Engineer: The target is a bacterial PemK/MazF family toxin from a type II toxin-antitoxin system: MSIYKQRDIVLVPFPFSDLSGRKVRPVLILSNDSYNQRSADVIVCGLTTNLKPTPYSIIIDVTDVEQVGTLRHRSKIKVDAIASLEQSILIKRIARLKASVFEQVLAMLYRLIEPSSN

The starting binder is a nanobody, numbered sequentially: QVQLQESGGGLVQAGGSLRLSCAASGGTSDIDIMGWFRQAPGKEREFVAASNLNNGYTYYADSVRGRFTISRDNAKNTVYLEMNSLKPEDTAVYYCAALVVVYTPGGYYSEFPFWGQGTQVTVSS

Predicted structure:
């Protein structure tokens, strides 16, 4: 049974991190709690400390999360950097995005995937 | 500084069982993953089993799946390796390992491994 919830910010291994160094990345869980309990996977999007403005991204700071662990600096949520990850590779939850900020993520995700007008 | 204290190694007949223990102590207990590696003479150290202490997920090398079970003591940072149906090829020094993931300067989360001293397991035919 999954212990991970929607809006959790969790750490995952950086791809090939054991080959290139010991880096671990935060991701935001997008998938809802029902999905997370029924699937071996979660749907996520990436976070980065590179704050350069890009489309489909949201800058957050420590006041935008409910602290569980050590999210200690401003981050950029890359809403378009979506992936499906096996729950077995998740290391730990470090924060949970506040619901009001998560609504902004949902609005941005909808804009990303909605059909183009005209 | 994380210190790992192993116990339970020894000599056992083929088909027998052993239970290894590894307790973590020292300066910090923010250990995220604990597990076991082994090294036979003349071979490279290989992964055996691990447990994610945050979510309870367990991982096994194919060579031990179904025979070995990793478990933990919720009261302490302690993991156990129950080794059943032991074979002579399981003979090795078994090392406990712990992985701590922390925020480091430069804006990265980094893994820091810690290792035990090893305990000998010998399976006689």
């Amino acid at each position: 049974m999954s212990i991970y919830k929607q809006r959790d910010i969790v750490l995952v291994p950086f791809p090939f991190s054991d080959l290139s160094g010991r880096k671990v990345r935060p991701v935001l869980i997008l998938s809802n709690d029902s999905y997370n309990q029924r699937s071996a996977d979660v749907i996520v999007c990436g976070l980065t400390t590179n704050l350069k403005p890009t489309p489909y991204s949201i800058i957050i700071d420590v006041t935008d999360v409910e602290q569980v662990g050590t999210l200690r600096h401003r981050s950029k949520i890359k809403v378009d950097a979506i992936a499906s990850l096996e729950q077995s590779i998740l290391i730990k939850r470090i924060a949970r995005l506040k619901a009001s900020v998560f609504e902004q993520v949902l609005a941005m995700l909808y804009r990303l995937i909605e059909p183009s007008s005209n | 500084q994380v210190q790992l204290q192993e116990s339970g190694g020894g000599l056992v007949q083929a088909g027998g069982s052993l239970r290894l223990s590894c307790a973590a102590s020292g300066g910090t207990s923010d250990i995220d993953i604990m597990g076991w590696f082994r090294q036979a003479p003349g071979k490279e150290r290989e992964f055996v089993a691990a447990s994610n202490l945050n979510n309870g997920y367990t991982y096994y090398a194919d060579s031990v799946r179904g025979r070995f079970t990793i478990s933990r003591d919720n009261a302490k940072n302690t993991v156990y390796l129950e080794m059943n149906s032991l074979k002579p090829e399981d003979t090795a020094v078994y090392y406990c390992a712990a992985l701590v993931v922390v925020y480091t300067p430069g804006g990265y989360y980094s893994e820091f491994p810690f290792w035990g001293q090893g305990t000998q397991v010998t399976v006689s035919s």

Where do they meet?

Analyst: At a target surface combining hydrophobic L11, V24, I91 and I94 with basic R22, K23 and K92, plus a helical stretch around S88. All three CDR loops of the binder reach it. The structures and every change in binding are computed, and none is confirmed by measurement.

Engineer: What does S110G+F112Y do in the binder's CDR3?

Analyst: It is predicted to impair binding. S110 hydrogen-bonds to the backbone of target R22, while F112 has no steady contact. Glycine removes the hydroxyl and may loosen the loop, but the variant cannot be placed reliably, so that is inference.

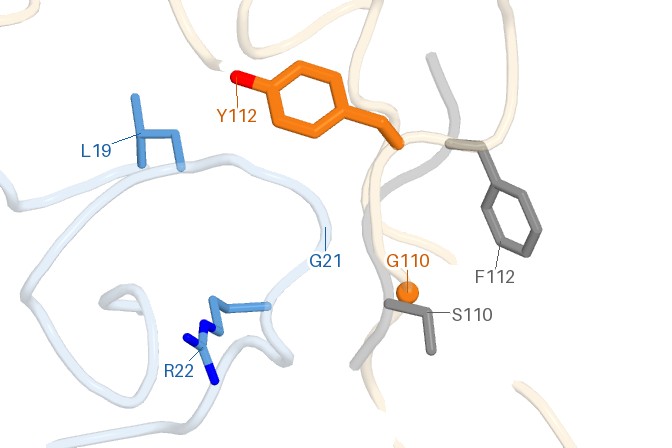
S110G+F112Y near target L19, G21 and R22, with old side chains gray, new ones orange and target residues blue. Here and below, any dashes link polar atoms that lie close in one sampled model; the text follows the consensus of the predictions, so the two can differ.

Engineer: And N52W+Y57R, in CDR2?

Analyst: The modelled interaction gets much weaker. N52 hydrogen-bonds to the target backbone at L90 and I91, and Y57 rests against target S88. The new contacts are uncertain, though tryptophan may be too bulky to replace a small amide.

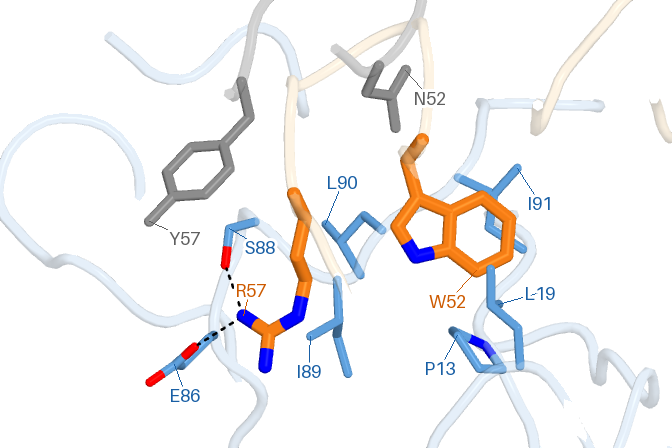
N52W+Y57R near target S88, L90 and I91.

Engineer: How does S110E+P113Y fare?

Analyst: It is a poorer predicted binder, with no dependable pose. Glutamate might seem suited to target R22, but the serine binds that residue's backbone carbonyl or amide rather than its charged tip. P113 has no steady contact, though replacing proline could alter CDR3's shape.

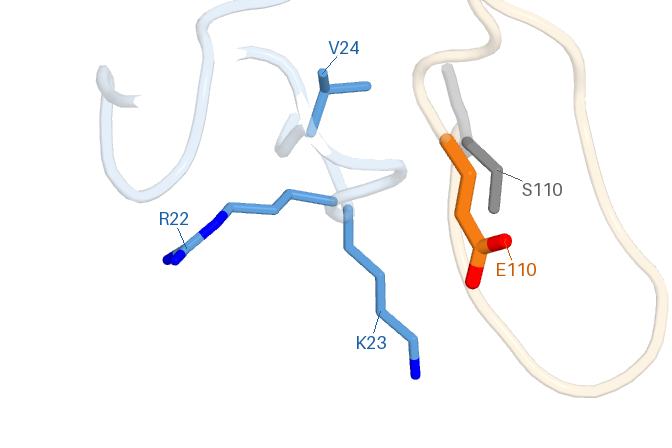
S110E beside target R22, K23 and V24.

Engineer: What about the conservative pair D32E+Y57F?

Analyst: It is computed to be unfavorable. D32, in CDR1, touches target I91 and forms a salt bridge with target K92. Glutamate keeps the charge but may reach too far, while phenylalanine drops Y57's hydroxyl. No clear pose emerges to separate those effects.

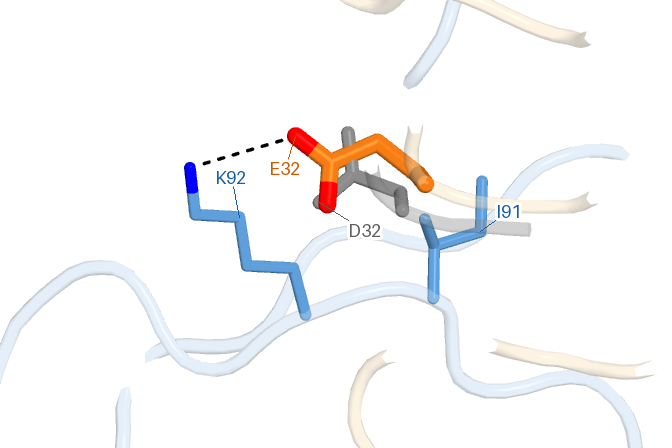
D32E beside target I91 and K92.

Engineer: N52S+N54Y?

Analyst: The modelled interaction gets weaker. Both asparagines hydrogen-bond to the backbone of target I91, and N54 also lies against target K92. Serine may be too short and tyrosine too large to keep those bonds, though their placement is unresolved.

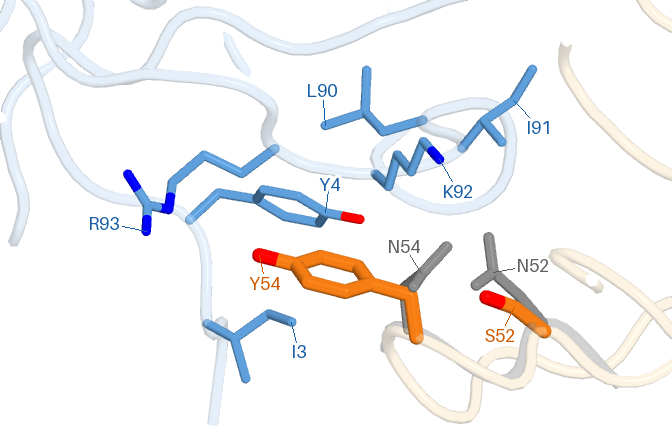
N52S+N54Y near target L90, I91 and K92.

Engineer: What happens with D32I+Y109F?

Analyst: Binding is predicted to be severely impaired, and the pose is unclear. Isoleucine cannot form the salt bridge to target K92. Y109, in CDR3, covers target L11, V24 and I94 and pairs backbones with V24. Phenylalanine could in principle do both, so I suspect the lost charge.

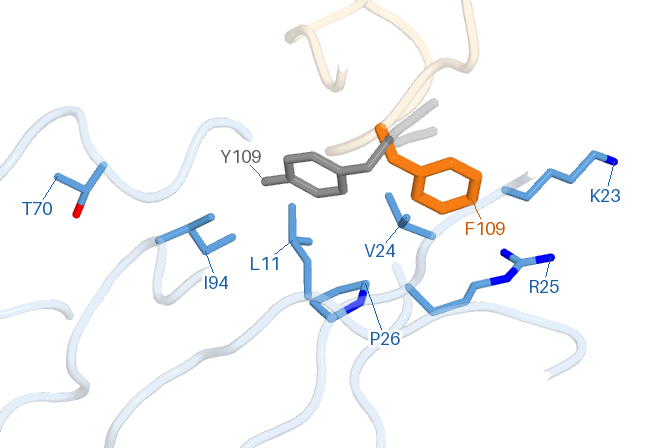
Y109F among target L11, V24 and I94.

Engineer: And D32A+Y57H?

Analyst: That is a far poorer predicted binder, again without a trustworthy pose. Alanine offers target K92 no charge, and histidine brings a smaller, more polar ring to the position facing target S88. Either could contribute.

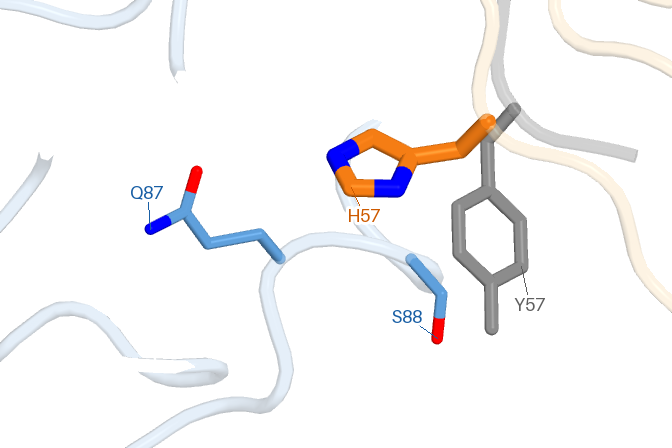
Y57H beside target Q87 and S88.

Engineer: How about D32F+Y59H?

Analyst: It is computed to be strongly unfavorable. Y59, in CDR2, touches target S88 and hydrogen-bonds to its backbone. The histidine's contacts are unresolved, and phenylalanine gives up the salt bridge, so the result says little about histidine alone.

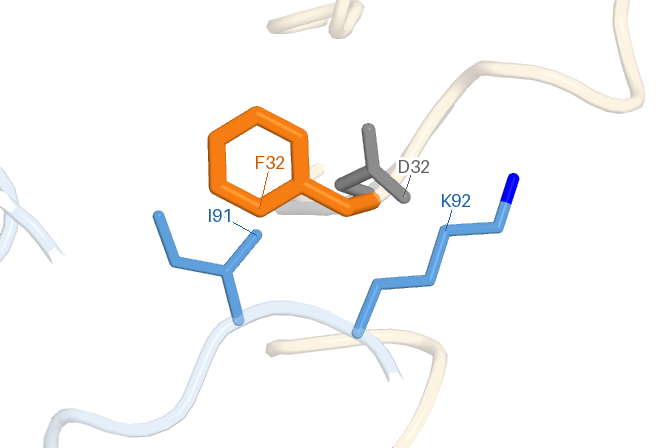
D32F beside target I91 and K92.

Engineer: Y57R+S110N?

Analyst: The pair is predicted to be very harmful. It replaces the ring against target S88 and the hydroxyl bonded to target R22. Asparagine can also hydrogen-bond, but with a different reach, and no convincing pose shows it doing so.

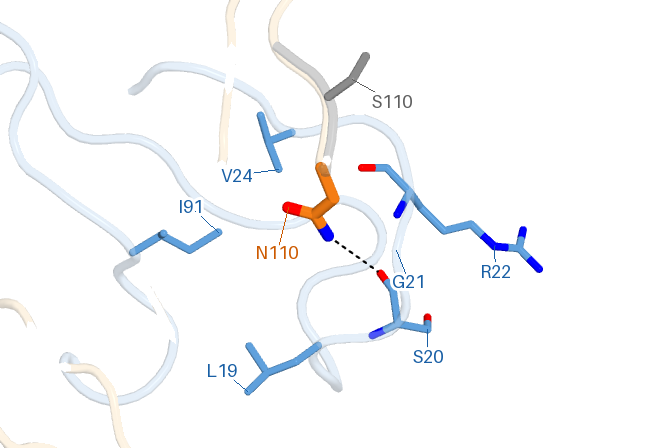
S110N near target G21, R22 and V24.

Engineer: What does V101K+Y109F do within CDR3?

Analyst: It makes the modelled interaction far weaker. V101 nestles against target V24 and I91, with its backbone hydrogen-bonded to target K92. The new arrangement is uncertain, but lysine would plausibly put a positive charge between hydrophobic residues and near another lysine.

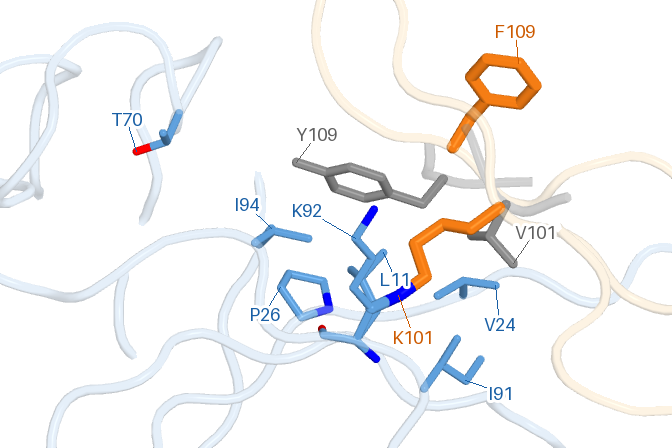
V101K+Y109F near target V24, I91, K92 and I94.

Engineer: And N55L+Y59S in CDR2?

Analyst: This is predicted to impair binding, and its pose is ill-defined. N55 touches target I3 and Y4 and hydrogen-bonds to Y4 and the L90 backbone. Leucine's side chain cannot make those bonds, and serine may fall short of target S88.

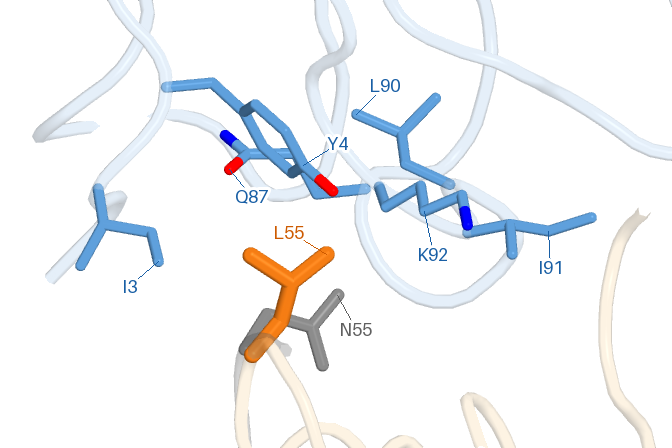
N55L near target I3, Y4 and L90.

Engineer: Y57R+Y103G?

Analyst: It is computed to be highly unfavorable, with no settled pose. Glycine removes the CDR3 side chain that leans on and hydrogen-bonds to target H73. Y57R has fared badly with three different partners, which casts suspicion on it without isolating it.

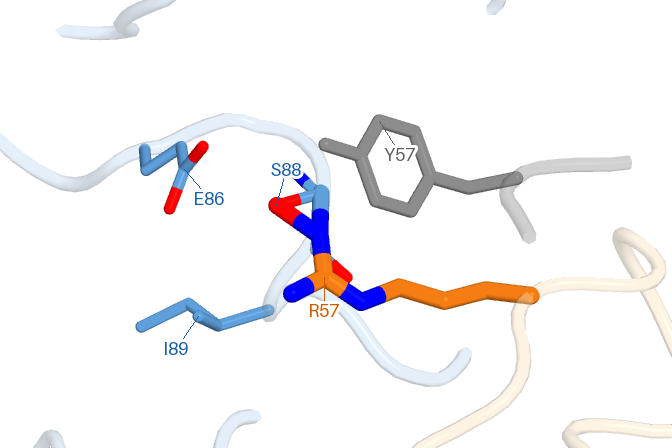
Y57R near target E86, S88 and I89.

Engineer: What about two aromatics, D32Y+V101W?

Analyst: They give a much poorer predicted binder. Both original residues contact target I91 and K92, so two large rings might crowd that spot, besides losing the salt bridge. The pose is too uncertain to confirm it.

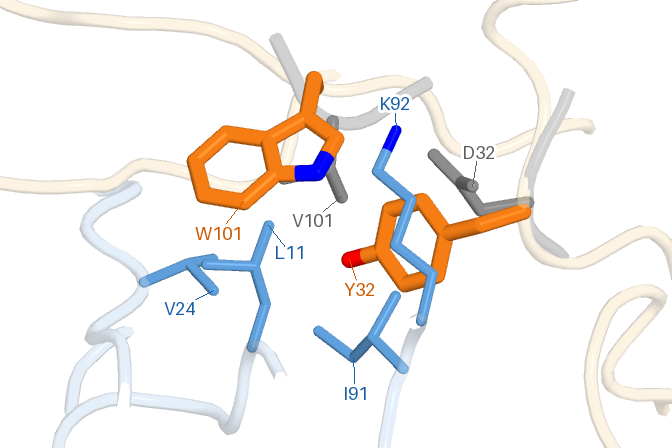
D32Y+V101W, laid onto the earlier design's pose, near target V24, I91 and K92.

Engineer: And D32E+Y57Q?

Analyst: The modelled interaction weakens sharply, with no reliable new contacts. D32E+Y57F loses less ground and differs only at binder position 57, suggesting that a ring suits the surface at target S88 better than a flexible amide. The starting design is still the running best.

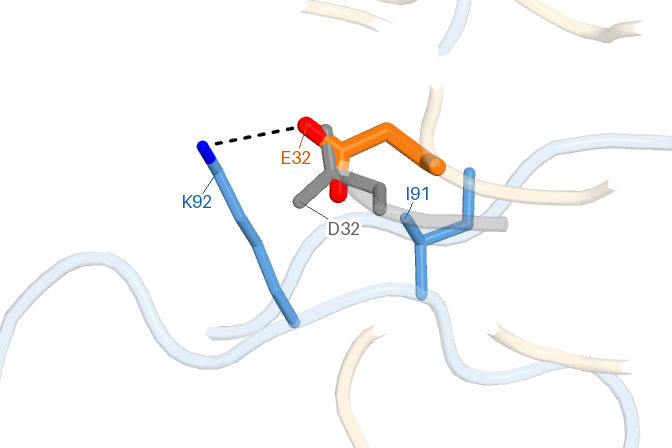
D32E next to target I91 and K92.

Engineer: How does Y59H+E111L fare?

Analyst: It is predicted to improve binding and becomes the running best. H59 hydrogen-bonds to target S88 and touches both S88 and I89. In CDR3, L111 keeps the glutamate's backbone bond to target R22 and its contact with V24, but lies against I91 instead of R22. Leucine plausibly suits that hydrophobic pair better.

The pose also shifts. Binder I33 gains target L19 and I91, and framework F47 gains L19. Binder D32 and V101 lose touch with target I91, and V101 loses its bond to K92. Neither mutation can take sole credit.

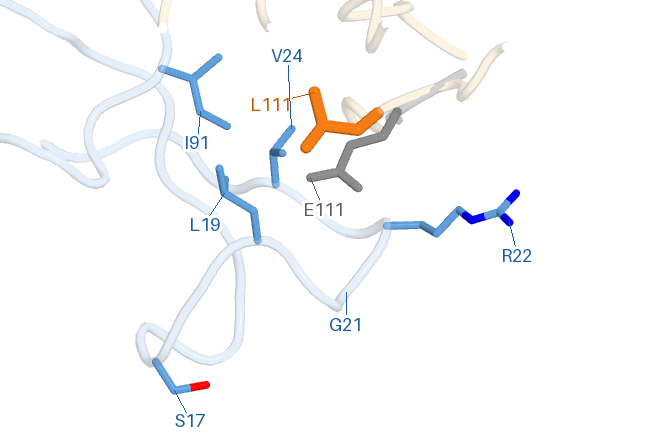
E111L near target R22, V24 and I91.

Engineer: Carrying those two forward, what does I33Y+Y57F do?

Analyst: It is computed to be favorable and takes over as the running best. Y33, in CDR1, meets target L19 and I91 as isoleucine does, perhaps covering them more fully. F57 stays against target S88 but gives up the contact and hydrogen bond that Y57 makes with Q87 in the shifted pose.

Binder D32 and V101 regain target I91, and F47 adds target D18. Meanwhile, binder N55 loses its packing against target Y4, and H59 loses I89 and bonds to S88 only through the target's backbone. Y57F also appears in a poorer variant, alongside D32E, so its own effect remains unclear.

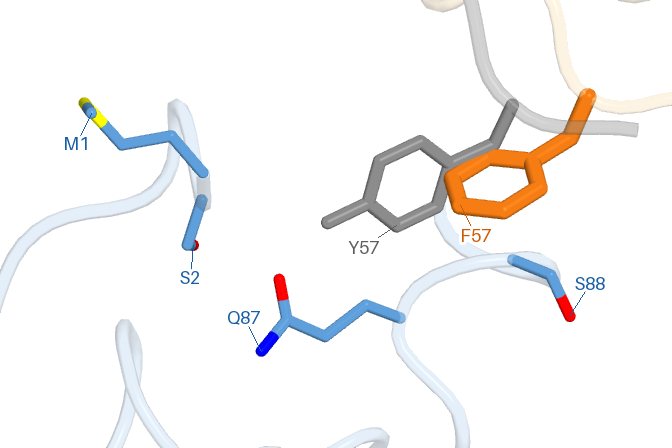
Y57F beside target Q87 and S88.

Engineer: Which design is best overall?

Analyst: The one carrying I33Y+Y57F+Y59H+E111L. It is a far better predicted binder than the start, though its interface is modelled with only moderate confidence.

Its sequence is: QVQLQESGGGLVQAGGSLRLSCAASGGTSDIDYMGWFRQAPGKEREFVAASNLNNGFTHYADSVRGRFTISRDNAKNTVYLEMNSLKPEDTAVYYCAALVVVYTPGGYYSLFPFWGQGTQVTVSS

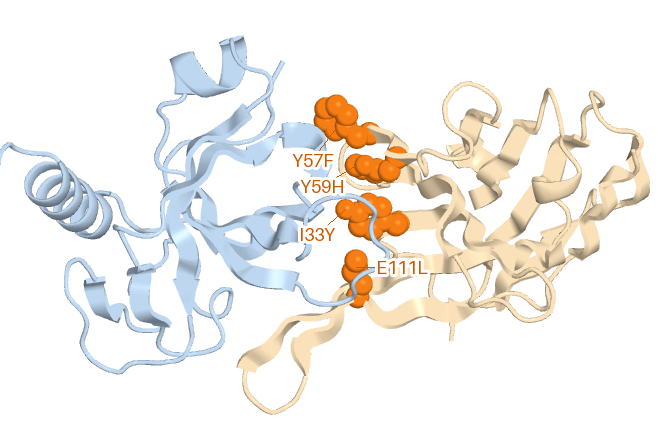
The final complex, with the target pale blue, the binder pale orange and side chains that differ from the start as orange spheres.

Engineer: What does this target want from a binder?

Analyst: The predictions favor hydrophobic cover over target L11, L19, V24, I91 and I94, supplied by binder Y33, F47, V101, Y109 and L111. Around it, they favor binder D32 pairing with target K92, and asparagines at binder 52, 54 and 55 bonding to the target's L90–I91 backbone. Rings at binder 57 and 59 face target S88, binder Y103 meets target R72 and H73, and the CDR3 backbone pairs with target R22 and V24.

They argue against replacing binder D32, S110 or those asparagines, putting lysine or tryptophan at 101, or using arginine or glutamine at 57. All the mutations come in pairs, so these warnings about single positions are inferences.